# Tuning an antibody Fv against an Aeromicrobium Mce-associated membrane protein

## How the starting design sits

The starting design is an antibody Fv that rests CDR-H3 on a hydrophobic patch of an Mce-associated membrane protein from Aeromicrobium sp. Root495, with its light chain along a neighboring helix. All structures and binding effects here are predicted by computer, not measured.

Target: MLANVAFLVVQDPSADALSEDEQTALTSAEARVGAMLTFSHSDLQADLSVARSNATGSFQKKYSRLLDSIVASSAGREKVTTRSVVTSAGVERTRGSSVTVLALVRSTTTVGSRKPAAEQLQLRVTLRPVQGQWLISDLRPI

Starting Fv: VH: QVQLVQSGAEVAKPGTSVKLSCKASGYTFVFTEIQWVKQRPGQGLEWIGTIRPVDGRIGYAQKFQGKATLTADKSSKTVYMHLSSLASEDSAVYYCARSPYILIFQNEYWGQGTSVTVSS VL: DIVMTQSHLSMSTSLGDPVSITCKASQDIYGLLAWYQQKPGQSPRRLIYSAFFQAIGVPDRFTGSGAGTDFTFTISSVQAEDLAVYYCQQYWQTPYTFGGGTKLEIK

Numbering is sequential along each chain. Binder residues are labeled heavy or light, and unlabeled residues are the target's.

Heavy I104 and F105 cover the patch, which includes L37, L66, L121, L123, L139 and P141. The light loops follow the helix from K62 to S73, and salt bridges reach E78, R114, E119 and R140. Each trial modifies the parent sequence, meaning the best design so far.

## CDR-H3 and the surrounding rim

Trial 1 is heavy F31Q + light W92F. Heavy F31, in CDR-H1, rests on A117, while light W92, in CDR-L3, covers A72 and S73 and makes a backbone hydrogen bond to R77. The predicted binding outlook is likely neutral, so the parent stays. The glutamine keeps A117 and bonds to the K115 backbone, and the phenylalanine keeps only the R77 bond. Gains and losses may cancel.

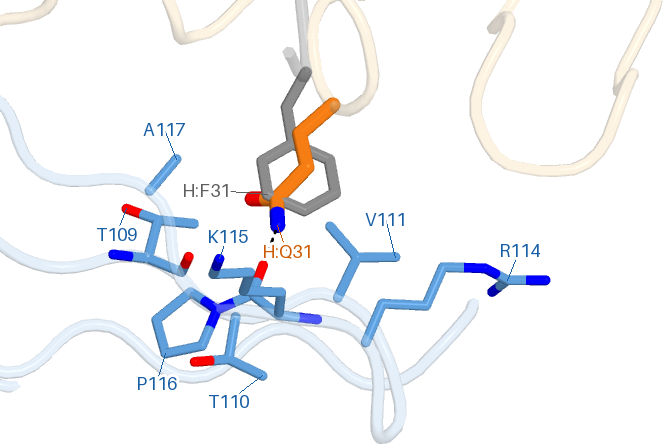
Heavy F31Q near V111, K115 and A117, with the old side chain gray, the new one orange and target residues blue. In every panel, a dashed line is a polar contact in that particular model; the discussion ignores those that don't recur across predictions.

Trial 2 is heavy R98N + heavy L103F + light L32I + light Y91F. In CDR-H3, heavy R98 pairs with E119 and heavy L103 grazes V80, T82 and T109. Light L32 brushes S69 and R77, and light Y91 bonds to R77 through the backbone. The variant is predicted to bind about equally well and is not kept. The salt bridge goes, but heavy F103 meets V80 and T109, light I32 meets S69, and the R77 bond survives. Extra packing may offset the lost charge pair.

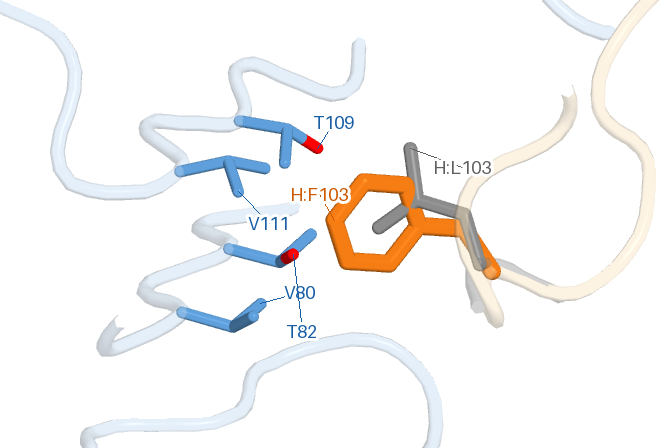
Heavy L103F beside V80, T82, T109 and V111.

Trial 3, heavy L103A + light Y91E, revisits the leucine near V80 and the tyrosine bonded to R77. If these mutations were made, binding would be expected to suffer badly. No reliable pose emerges. Replacing an aromatic ring with a charge could be disruptive, but the two effects can't be separated.

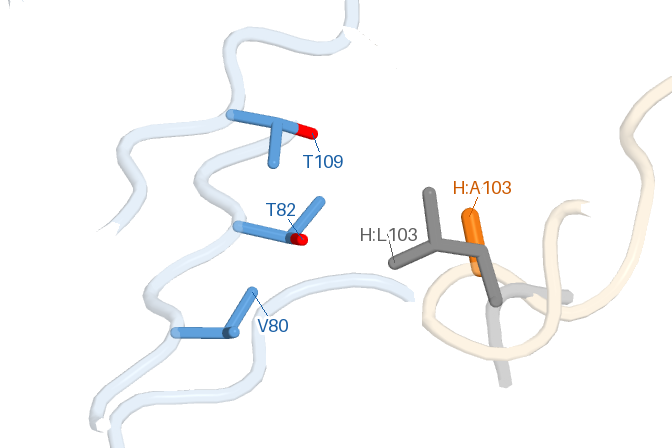
Heavy L103A with V80, T82 and T109.

Trial 4 is heavy R98T + light F53D, changing the partner of E119 and a CDR-L2 ring that lies on K62 and L66. We'd expect binding to be far weaker than the parent's, and the model cannot place the Fv with confidence. Trial 2 tolerates losing the arginine, so suspicion falls on the aspartate, a poor partner for L66.

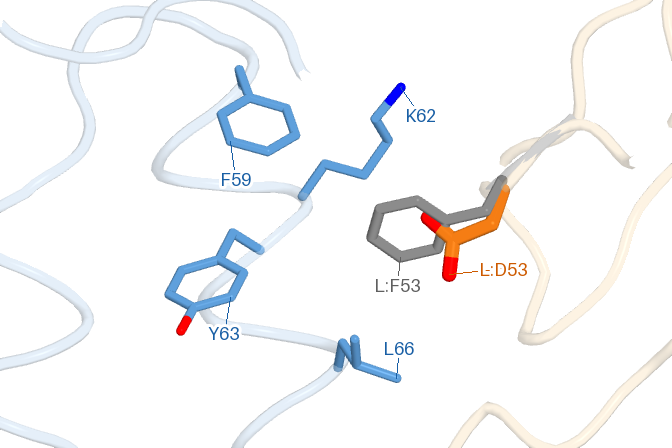
Light F53D overlaid on the parent's pose, near F59, K62, Y63 and L66.

## Along the target helix

Trial 5 is light S50A, at a CDR-L2 serine just within reach of L66. According to the prediction, it binds much like the parent, which stays. Alanine is equally marginal there, suggesting that the hydroxyl contributes little.

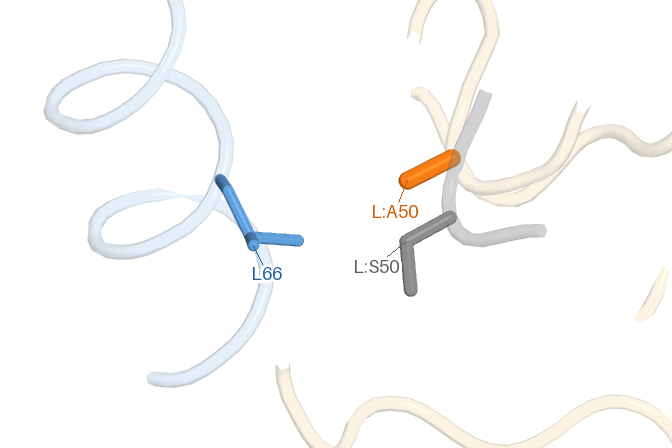
Light S50A next to L66.

Trial 6 is heavy F31Y + heavy R52S + heavy F105L + light F53G. These residues contact, respectively, A117, E78, the hydrophobic patch, and K62 and L66. The binder ends up binding worse in the model. Heavy L105 holds L37, L123 and P141 but loses L121, L139 and R140, and the other three positions disengage. Heavy I104 adds F39 and I70, apparently too little to compensate.

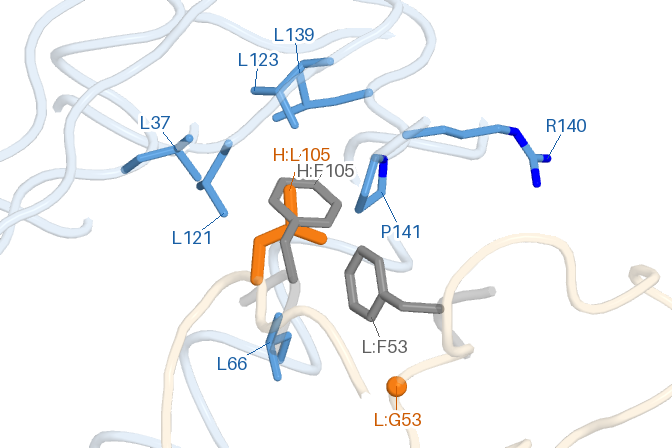
Heavy F105L and light F53G with L37, L66, L121, L123, L139 and P141.

Trial 7 is heavy I102S + light Y30L. The CDR-H3 isoleucine sits against S69 and I70, and the CDR-L1 tyrosine covers A72 while making a backbone bond to S69. The computed outlook for binding is very negative, with no dependable pose. Shrinking two side chains on the same stretch of helix may remove too much packing.

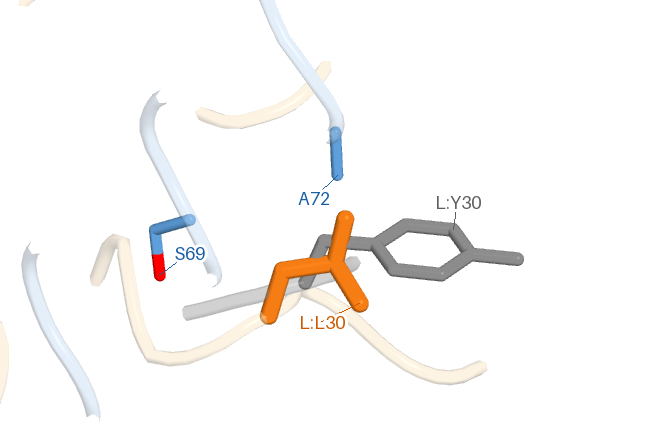
Light Y30L beside S69 and A72.

Trial 8 is light G31A, at a CDR-L1 glycine that only skims S69. This variant is predicted to bind better and becomes the parent sequence. Light A31 takes over the backbone bond to S69 from light Y30, and light Y30 and L32 both settle against that serine. Alanine allows fewer backbone conformations than glycine, which may steady the loop against the helix.

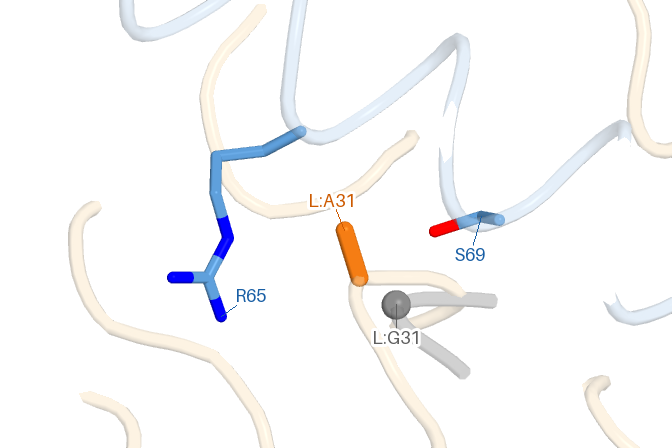
Light G31A near R65 and S69.

Trial 9 is heavy I104E + light F52A. The isoleucine nestles among L37, Y63 and L66, and the CDR-L2 phenylalanine lies on K62 and R65. With these mutations, binding is predicted to be severely impaired, and no trustworthy pose is found. Burying a carboxylate among hydrophobic residues is the likelier culprit, though it isn't tested alone.

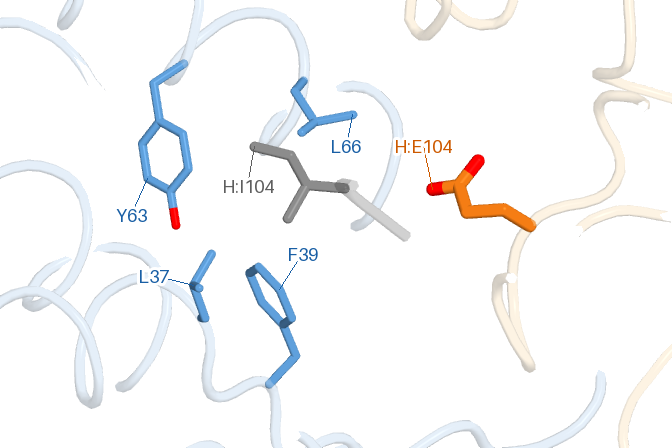
Heavy I104E overlaid on the parent's pose, among L37, F39, Y63 and L66.

Trial 10 is heavy I102T + light W92F. The isoleucine now touches just I70, while the tryptophan still contacts A72, S73 and R77. We'd expect stronger binding than the parent's, and both mutations carry forward. Threonine, branched like isoleucine, keeps I70, and phenylalanine keeps A72 and S73 without the R77 bond. Elsewhere, light F53 gains F59 and heavy R57 bonds to the G76 backbone, while heavy R52 loses E78. The smaller residues may let the Fv seat better, but neither can be credited individually.

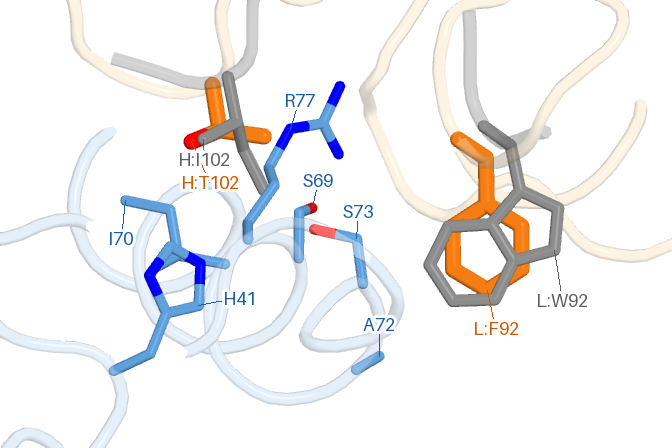
Heavy I102T and light W92F around S69, I70, A72, S73 and R77.

## The strand edge and the helix's basic residues

Trial 11 is heavy T32S + heavy L103A. The CDR-H1 threonine has no lasting target contact, whereas the leucine now leans on F39 and T82. The prediction is that this variant binds worse than the parent. Neither new residue engages, and heavy F105 loses L123 and P141, although salt bridges to E78 return. In this pose, the leucine may help brace CDR-H3.

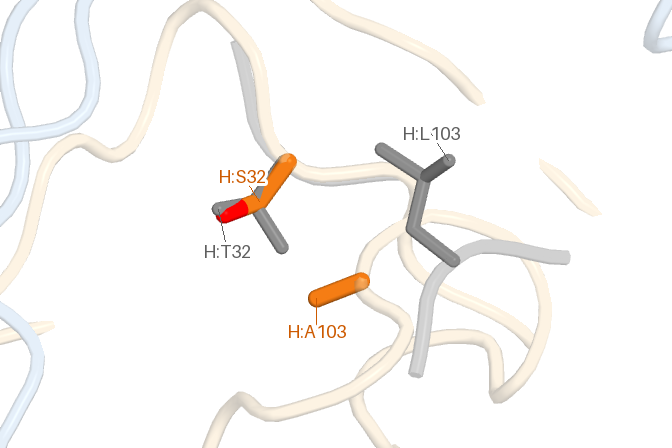
Heavy L103A and heavy T32S, with the parent overlaid on the new pose and no target residue close enough to draw.

Trial 12 is heavy F31L + heavy P100V + heavy L103A + light F52A. Heavy F31 by now spans V111 and R114 through A117, and heavy P100 grazes R77. Heavy L103 touches F39 and T82, and light F52 touches K62 and R65. The binder ends up with better predicted binding, making this the new parent.

The pose shifts. Heavy L31 moves to V80, heavy A103 reaches L37, and light A52 makes a backbone bond to K62, while heavy V100 has no steady contact. Heavy T102 meets L121 and hydrogen-bonds to E119, which loses its salt bridge to heavy R98. Both alanine mutations appeared in losing variants earlier, so their value seems to depend on the accompanying changes and the pose.

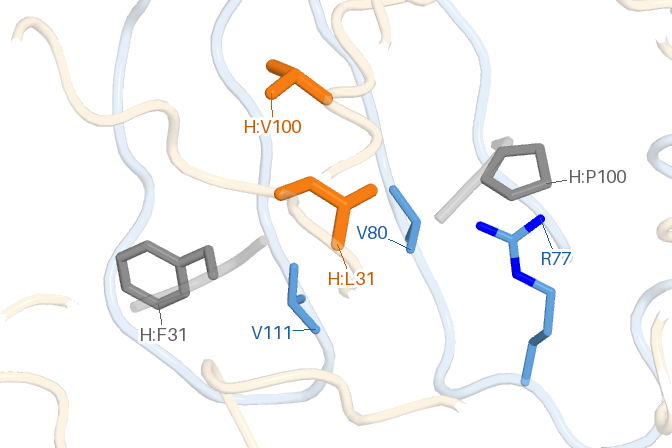
Heavy F31L and heavy P100V near R77, V80 and V111, with the parent overlaid on the new pose.

Trial 13 is light F53I, at the ring lying on K62 and L66. The predicted binding outlook is strongly negative. Isoleucine hardly reaches L66, the pose moves, and heavy T102 loses E119 and L121. Hydrophobicity alone seems insufficient here, and the flat ring probably helps position the whole Fv.

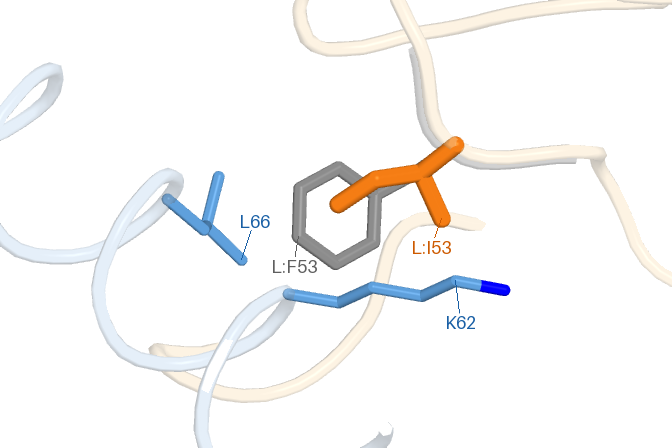
Light F53I beside K62 and L66, with the parent overlaid on the new pose.

Trial 14 is light A31G, at the alanine that touches R65 and bonds to S69. This variant is expected to bind much worse. Glycine gives up both interactions, and neighboring light-chain contacts with K62, R65 and S69 disappear too. As in trial 8, one methyl group appears to organize this edge.

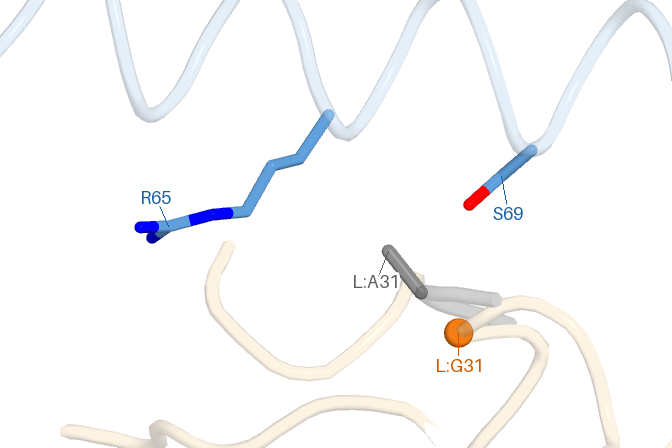
Light A31G with R65 and S69.

## What this target wants

The best design comes from trial 12 and is predicted to bind far better than the start, with a confidently modelled interface. It carries heavy F31L + P100V + I102T + L103A and light G31A + F52A + W92F.

Final Fv: VH: QVQLVQSGAEVAKPGTSVKLSCKASGYTFVLTEIQWVKQRPGQGLEWIGTIRPVDGRIGYAQKFQGKATLTADKSSKTVYMHLSSLASEDSAVYYCARSVYTAIFQNEYWGQGTSVTVSS VL: DIVMTQSHLSMSTSLGDPVSITCKASQDIYALLAWYQQKPGQSPRRLIYSAAFQAIGVPDRFTGSGAGTDFTFTISSVQAEDLAVYYCQQYFQTPYTFGGGTKLEIK

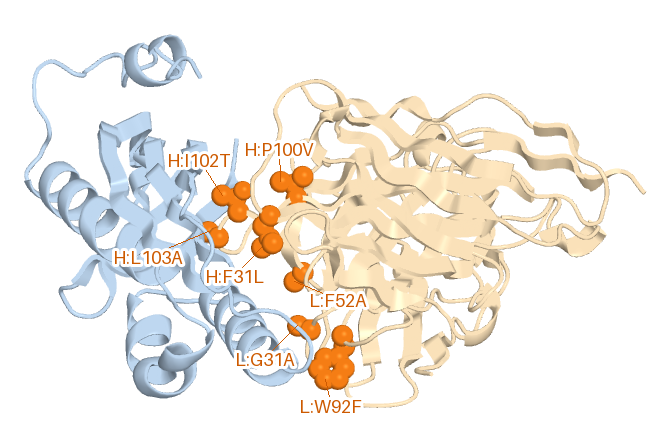
The final complex, with the target pale blue, the binder pale orange and side chains that differ from the start as orange spheres.

The predictions favor a hydrophobic CDR-H3 tip, with heavy I104 against L37, F39, Y63 and L66, and heavy F105 across L37, L121, L123, L139 and P141. Along the helix, the clearest preferences, backed by single mutations, are phenylalanine at light 53 and alanine over glycine at light 31. Aromatics at light 30 and 92 cover A72, while heavy T102, heavy R52 and light D60 supply polar partners for E119, E78 and R140.

Smaller residues at heavy 31, heavy 103 and light 52 are favored only as part of a combination. The predictions argue against losing the light F53 ring or restoring glycine at light 31. They also warn against acidic residues at heavy 104, light 53 and light 91, though each of those is tried only alongside another mutation.